Student: What is the target, and where does the binder sit on it?

Tutor: It is a DUF3316 domain-containing protein from Gammaproteobacteria. The site is a surface of beta strands and adjoining loops, where aromatic and aliphatic side chains lie among polar ones. All structures and binding outcomes here are computed, not measured.

Student: The target sequence is: MHNLRPLNFSKKLTCSLNAILLTLTLTIVNQAVADETTIVTIPTMNDARVFAEFKDKMPAVVNYFTKSTEEDVIGFYQKEYGQALNQERKRGRLTLNFSQEKHDIRVVISQQNHLRQVDVIIENSTSK

The starting design, a minibinder of 74 residues, is: SRLIYRIRGYAKSEEEMEEKVREYIEFWSEEPSENYVLRSFRVSLSEARDPGIIVFDLEIIFITKEEAAEEALQ

The predicted pose of the binder on its target:
């Protein structure tokens, strides 16, 4: 039988599984650097379940899941950033590209069962 | 019957990536009906694009409890 010795963290913690689960929920709310000045604000759908948020430096990233339709997500970000410069579907992911004066914005929408995964990546514009 | 999720993830470090992989698996374990159990998962790093952000791909496979029980008997 092969060891399911997967990752290192399984060995490290034997505290309490229930406390860890509870702590994870509260930890999501208690971001240590949440008060740092944000270079850019990235809006999300009302029902967003946020899994990653990096907005204290570039590239800025928000990754979340929503029950909203792909069409609704497209409309939401076009209202925020203007008409998309292009739309491209590749390997099941729809990418919208936007440009604002100093930023390039990329919105990637993926179908994940009954949810949409939405990734918003903002980078400083590179002049060519 | 199986369900396969292919999720793109983002993290600032390998330690954070490992935490997010666990969080994704836990989240998606609750989304299927109670009739499914985790069969396997695989993590792979995307090609290096931006040294400030780790981009990874996570594949998660769930099978029904019935299939898991049948495999254990085989």
């Amino acid at each position: 039988m092969h060891n399911l010795r997967p990752l290192n963290f399984s060995k490290k913690l034997t505290c309490s599984l229930n406390a860890i689960l509870l702590t994870l929920t509260l930890t999501i709310v208690n971001q240590a650097v949440a008060d740092e000045t944000t270079i850019v604000t990235i809006p999300t759908m009302n029902d967003a379940r946020v899994f990653a948020e990096f907005k204290d430096k570039m590239p800025a990233v928000v990754n979340y899941f929503t029950k909203s339709t792909e069409e609704d997500v497209i409309g939401f970000y076009q209202k925020e950033y203007g008409q998309a410069l292009n739309q491209e579907r590749k390997r099941g992911r729809l990418t919208l590209n936007f440009s604002q004066e100093k930023h390039d914005i990329r919105v990637v929408i993926s179908q994940q069962n009954h949810l949409r995964q939405v990734d918003v990546i903002i980078e400083n514009s590179t002049s060519k | 019957s199986r369900l396969i999720y292919r999720i793109r993830g983002y993290a600032k470090s390998e330690e954070e990536m490992e935490e997010k992989v666990r969080e994704y698996i836990e989240f998606w374990s609750e989304e299927p009906s109670e009739n499914y159990v985790l069969r396997s998962f695989r993590v792979s790093l995307s090609e290096a694009r931006d040294p400030g952000i780790i981009v990874f791909d996570l594949e998660i496979i769930f099978i029904t409890k019935e299939e898991a029980a049948e495999e254990a008997l085989q």

How do they meet?

Tutor: The binder's first strand makes backbone hydrogen bonds to target Q112 and Q117, while its first helix lies across target F51, F65 and L115. Its loops reach target F54 and P59. Each step makes one replacement in the running best, initially this design, and is judged against it.

Student: What does E18Q do in the binder's first helix?

Tutor: It scores below the starting design, so E18 stays. The glutamate has no steady contact with the target, and the glutamine variant cannot be placed with confidence, so the contacts do not explain the result.

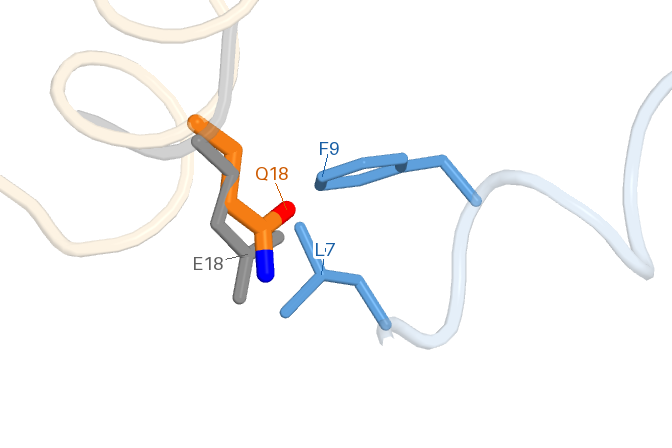
E18Q laid onto the earlier pose, with the old side chain gray, the new one orange and target residues L7 and F9 blue. Only one of the repeated predictions is pictured each time, with dashes for its possible hydrogen bonds; the text counts only contacts that most of the models share.

Student: What about D50L, in a binder loop?

Tutor: Predicted binding is greatly improved, and D50L enters the running best. The aspartate rests against target P59; leucine keeps that contact and also reaches target I121. These nonpolar neighbours probably suit a hydrocarbon better than a carboxylate, which is costly to remove from water. Elsewhere, binder P51 now meets target P59, and binder K12 gains a salt bridge to target D56.

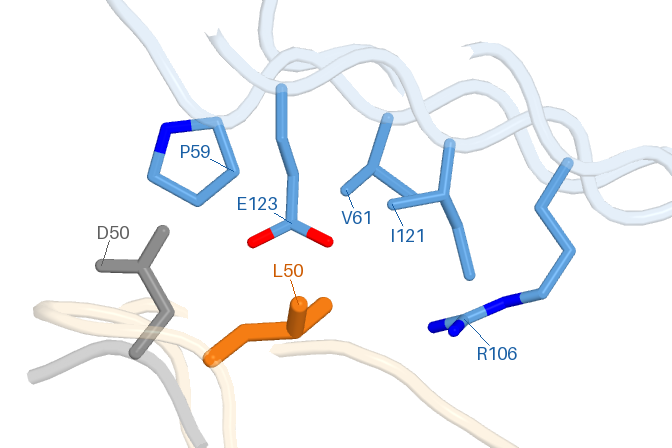
D50L near target P59, V61 and I121, with the old binder laid onto the new pose.

Student: And E16D, in the first helix?

Tutor: This is a better predicted binder, and D16 is carried forward. Aspartate keeps the charge on a side chain one carbon shorter. Both residues only graze target F54, so the contacts offer no clear reason for the gain.

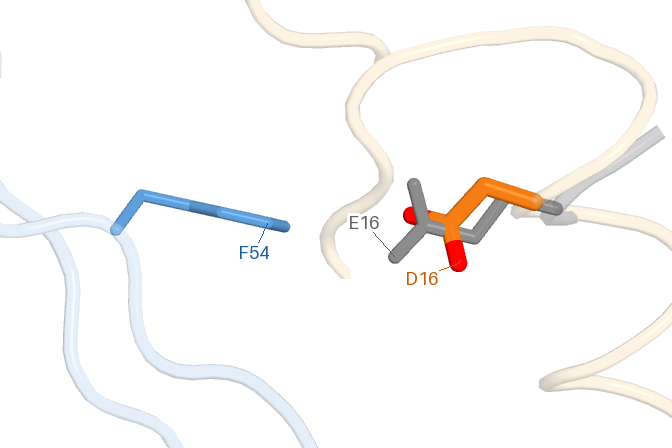
E16D beside target F54.

Student: How does A11Y fare on the first strand?

Tutor: It is predicted to destabilize the complex substantially, so A11 remains. Despite its size, tyrosine makes no more than the glancing contact that alanine has with target F54. Binder K20 loses target A52, while binder F27 gains target F65. The ring may disturb the fit nearby, though these changes hardly explain so large a drop.

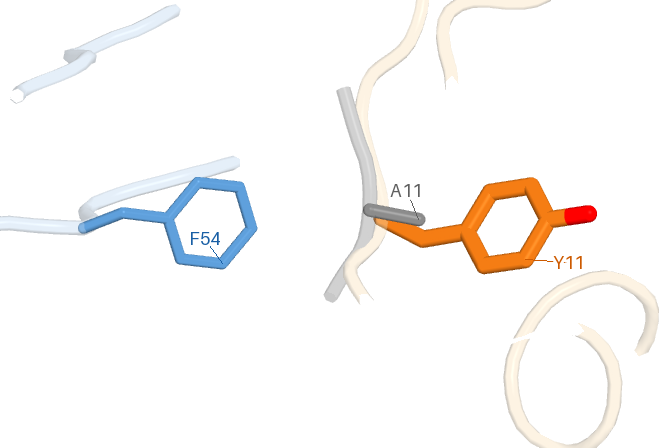
A11Y beside target F54.

Student: What happens with I53M, in a binder loop?

Tutor: Predicted binding is reduced, and I53 is kept. Both side chains lie against target F54 and V61. Since the partners are the same, any reason is tentative: branched isoleucine may fill this space with less loss of freedom than flexible methionine.

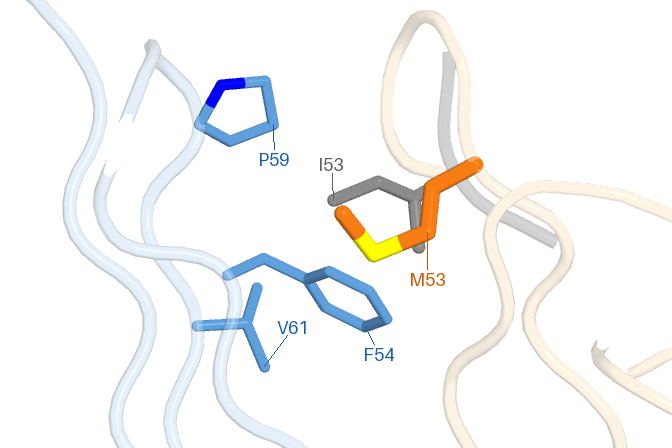
I53M with target F54, P59 and V61, the old binder laid onto the new pose.

Student: And F27L, along the first helix?

Tutor: The variant scores below the running best. Phenylalanine spans target R49, F51 and L115, whereas leucine holds the first two and loses L115. Binder E31 gains a salt bridge to target R49, but that apparently does not make up for the reach of the ring.

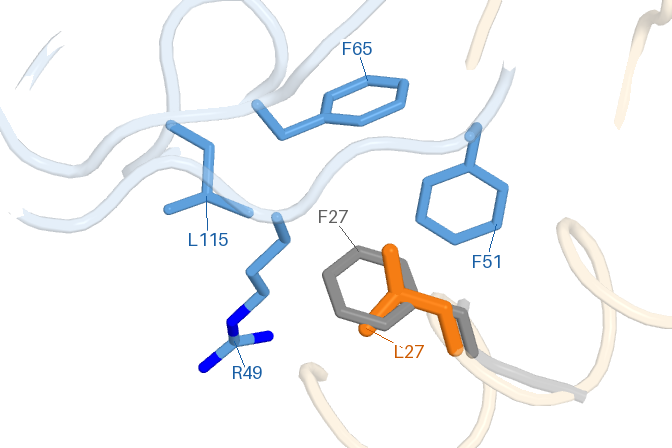
F27L among target R49, F51, F65 and L115.

Student: What comes of K12Y, in the loop after the first strand?

Tutor: It is a much poorer predicted binder, so lysine stays. Either residue leans on target F54, and in the variant binder Y10 touches F54 as well. The contacts leave the loss unexplained, although a rigid ring or the missing positive charge could matter near acidic target residues such as D56.

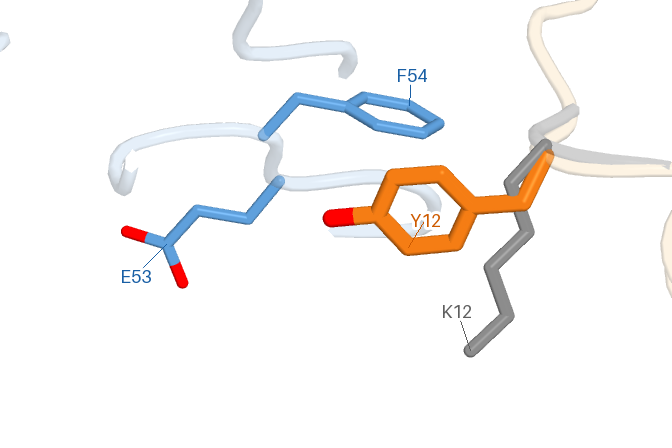
K12Y near target E53 and F54, with the old binder laid onto the new pose.

Student: How about K20H, in the first helix?

Tutor: It is predicted to destabilize the complex and is not kept. Like lysine, histidine hydrogen bonds to the backbone of target F51 and contacts target A52. However, the pose shifts: binder R8 comes against target R93, and binder I53 leaves target F54. Accommodating the shorter, stiffer residue may cost a better fit elsewhere.

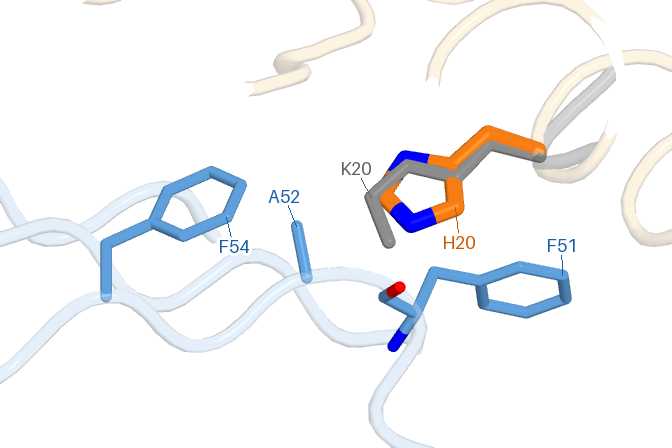
K20H with target F51, A52 and F54, the old binder laid onto the new pose.

Student: What does Y10I do on the first strand?

Tutor: Predicted binding is sharply reduced, and Y10 stays. Tyrosine lies across target V61, N63, D119 and I121 and hydrogen bonds to D119. Isoleucine retains only V61 of these, meeting target A52 and F54 instead. This partly polar patch seems to need both the long ring and its hydroxyl, and isoleucine supplies neither.

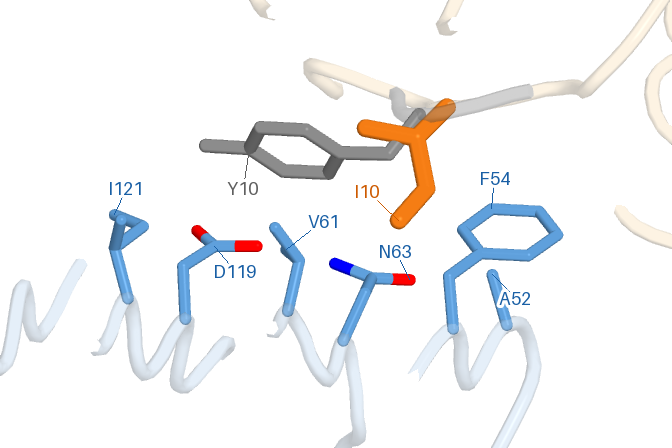
Y10I among target A52, F54, V61, N63, D119 and I121.

Student: Back in the helix, what about F27N?

Tutor: This is a poorer predicted binder than the running best. In place of the ring's contacts with target R49, F51 and L115, small, polar asparagine just brushes R49. Hydrogen bonds from binder K20 and Y24 to the target's F51 backbone and N63, respectively, also vanish, and binder W28 trades target Q112 for F51. Together with F27L, this suggests that a broad nonpolar ring suits the position.

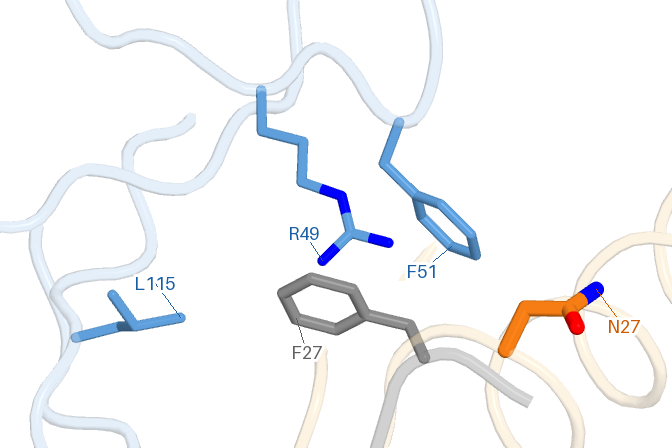
F27N with target R49, F51 and L115.

Student: And R6A, on the first strand?

Tutor: Predicted binding is essentially unchanged, and the running best keeps R6. The hydrogen bond to target Q112 comes from the backbone, so alanine makes it too. The arginine side chain appears to add little at the interface.

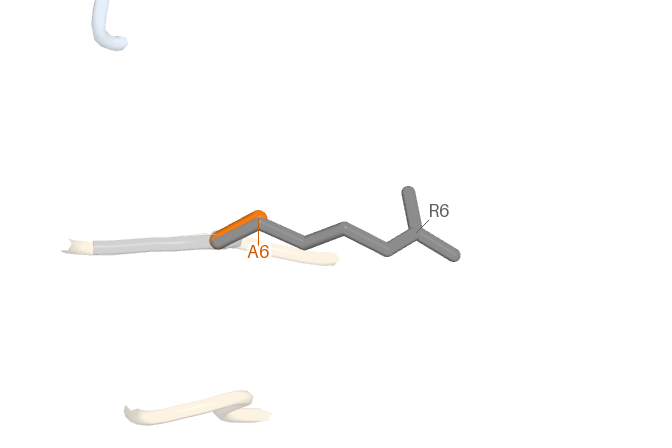
R6A, with no target residue close enough to be drawn.

Student: What is the effect of E31V, late in the first helix?

Tutor: It scores about level with the running best, so E31 remains. Glutamate both touches target H114 and hydrogen bonds to it, while valine keeps only the touch. That bond may be worth little, as is common where water competes for the same groups.

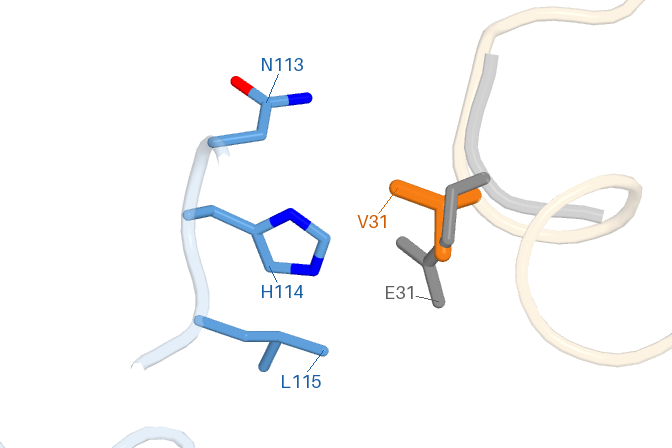
E31V near target N113, H114 and L115.

Student: What about D16I, near the other end of that helix?

Tutor: Predicted binding is reduced, and aspartate stays. Its faint contact with target F54 gives way to no steady contact at all. Binder K20 loses target A52 and binder I53 loses target V61, though binder Y5 gains target Q112. The beta-branched residue may unsettle the start of the helix and its neighbours.

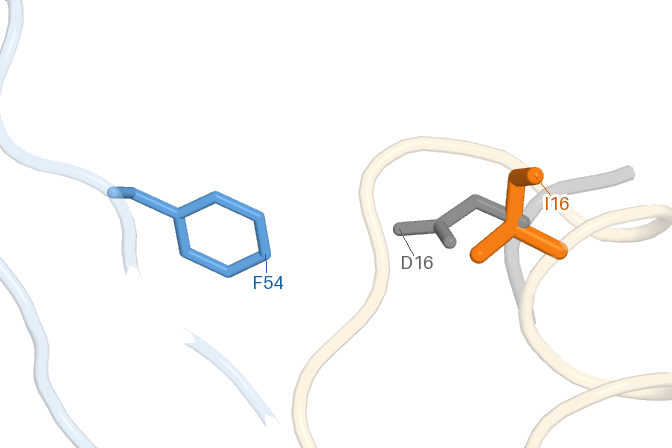
D16I beside target F54.

Student: How does K20L compare, a turn further along?

Tutor: It is neither a better nor a poorer predicted binder, and K20 is retained. Leucine gives up the hydrogen bond to the target F51 backbone and the contact with target A52, but settles against F51 itself. Nonpolar contact plausibly offsets the lost bond. Since histidine keeps that bond and still scores lower, the bond alone cannot decide this position.

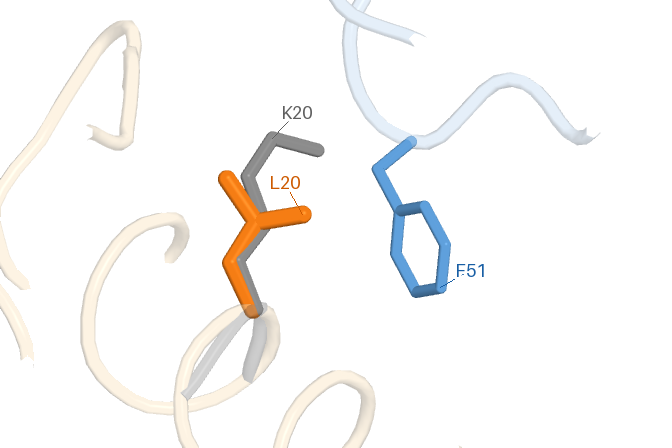
K20L beside target F51, with the old binder laid onto the new pose.

Student: And E23K, in the same helix?

Tutor: Predicted binding stays about the same, so E23 is kept. Both residues rest on target F51, probably through their methylene groups, which would explain why either charge is tolerated. Binder K20 loses its hydrogen bond to the target F51 backbone, again at no evident cost.

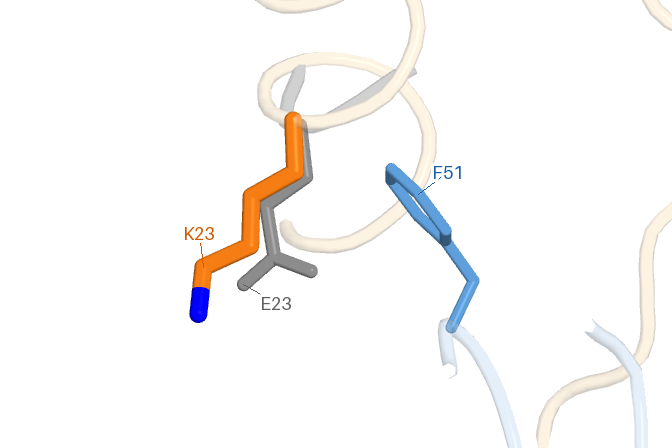
E23K beside target F51.

Student: What does P32N do at the end of the first helix?

Tutor: It is predicted to stabilize the complex, and N32 joins the running best. Proline has no steady target contact, whereas asparagine lightly meets target N113, and binder W28 gains contact with target H114. The direct contact is so slight that the benefit may come from relieving proline's constraint on the backbone.

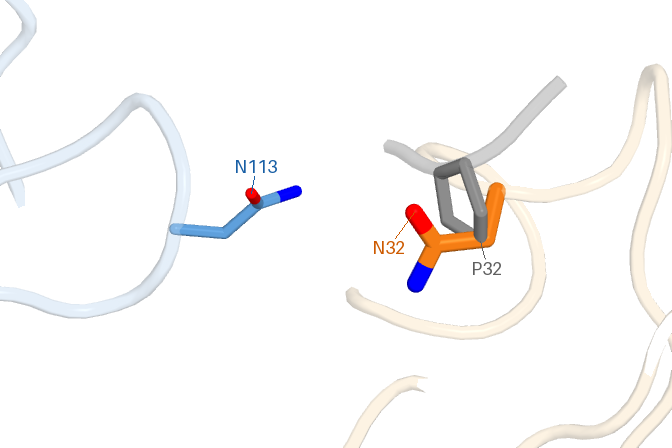
P32N beside target N113, with the old binder laid onto the new pose.

Student: How about L3Q, early in the first strand?

Tutor: The two designs score about alike, and L3 stays. Leucine and glutamine each just skim target N113, so this position seems peripheral. Binder F27 loses target R49 and binder W28 loses target H114, without a clear effect on the prediction.

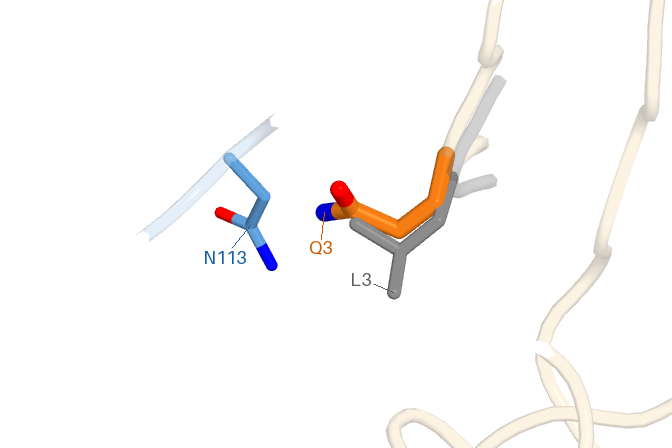
L3Q beside target N113.

Student: What happens with W28L, in the first helix?

Tutor: It scores above the running best and is carried forward. Tryptophan contacts target F65, Q112, H114 and L115, while leucine only grazes F65 and L115. Binder Y5 also loses its hydrogen bond to target N113, but binder F27 now reaches target F65. Less bulk may let that neighbouring ring seat better, though the contacts alone would not foretell a gain.

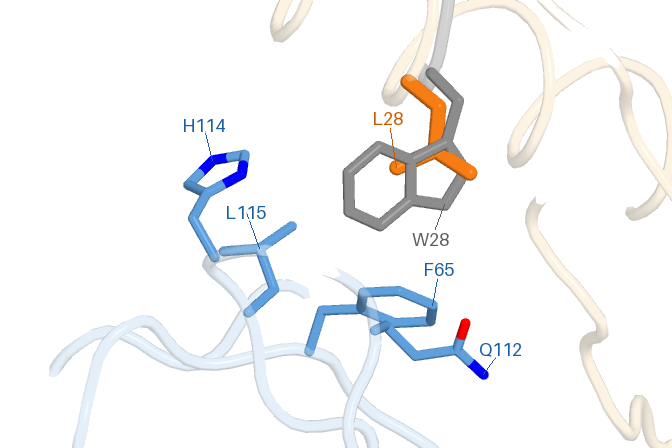
W28L among target F65, Q112, H114 and L115.

Student: And D16E, which restores the starting residue in that helix?

Tutor: Predicted binding is about unchanged, so D16 stays. Glutamate lies more fully against target F54 than aspartate does, to no evident advantage. Aspartate's earlier edge does not recur here, so that preference may depend on the rest of the design and deserves caution.

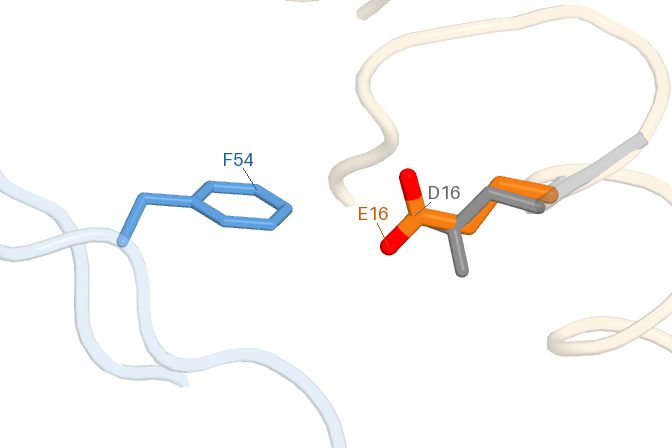
D16E beside target F54.

Student: Which design is the best overall?

Tutor: It carries E16D+W28L+P32N+D50L. It is a far better predicted binder than the start, and its interface is modelled with confidence. Its sequence is: SRLIYRIRGYAKSEEDMEEKVREYIEFLSEENSENYVLRSFRVSLSEARLPGIIVFDLEIIFITKEEAAEEALQ

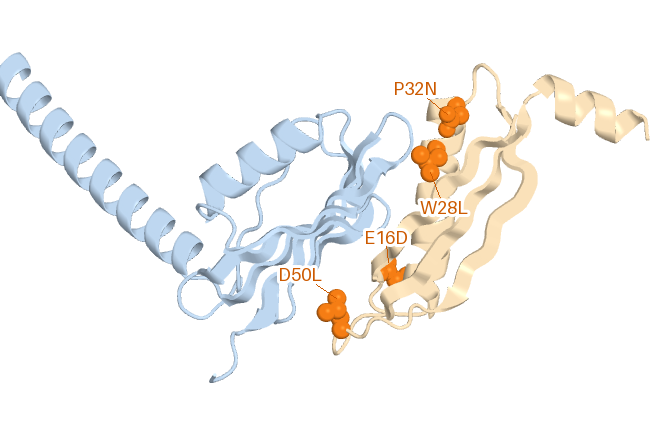
The whole final complex, with the target pale blue, the binder pale orange and the side chains that differ from the start as orange spheres.

Student: What does this target want from a binder?

Tutor: The predictions favor a strand whose backbone hydrogen bonds to target Q112 and Q117, with a tyrosine at binder position 10 to cover target V61, N63 and I121 and bond to D119. On the binder's helix they favor phenylalanine at 27, against target R49, F51, F65 and L115, with leucine rather than tryptophan beside it at 28, and asparagine rather than proline at 32. Binder Y24 also contacts target F51, N63 and F65, though no step tests it.

In the binder's loops, the predictions favor branched nonpolar side chains: leucine at 50 for target P59 and I121, and isoleucine at 53 for target F54 and V61. Binder positions 3, 6, 23 and 31 tolerate the replacements tried, 20 accepts lysine or leucine but disfavors histidine, and 16 does better with an acidic residue than with isoleucine. The largest predicted penalties come from putting tyrosine at 11 or 12, exchanging Y10 for isoleucine, and leaving an aspartate at 50 against the target's nonpolar patch.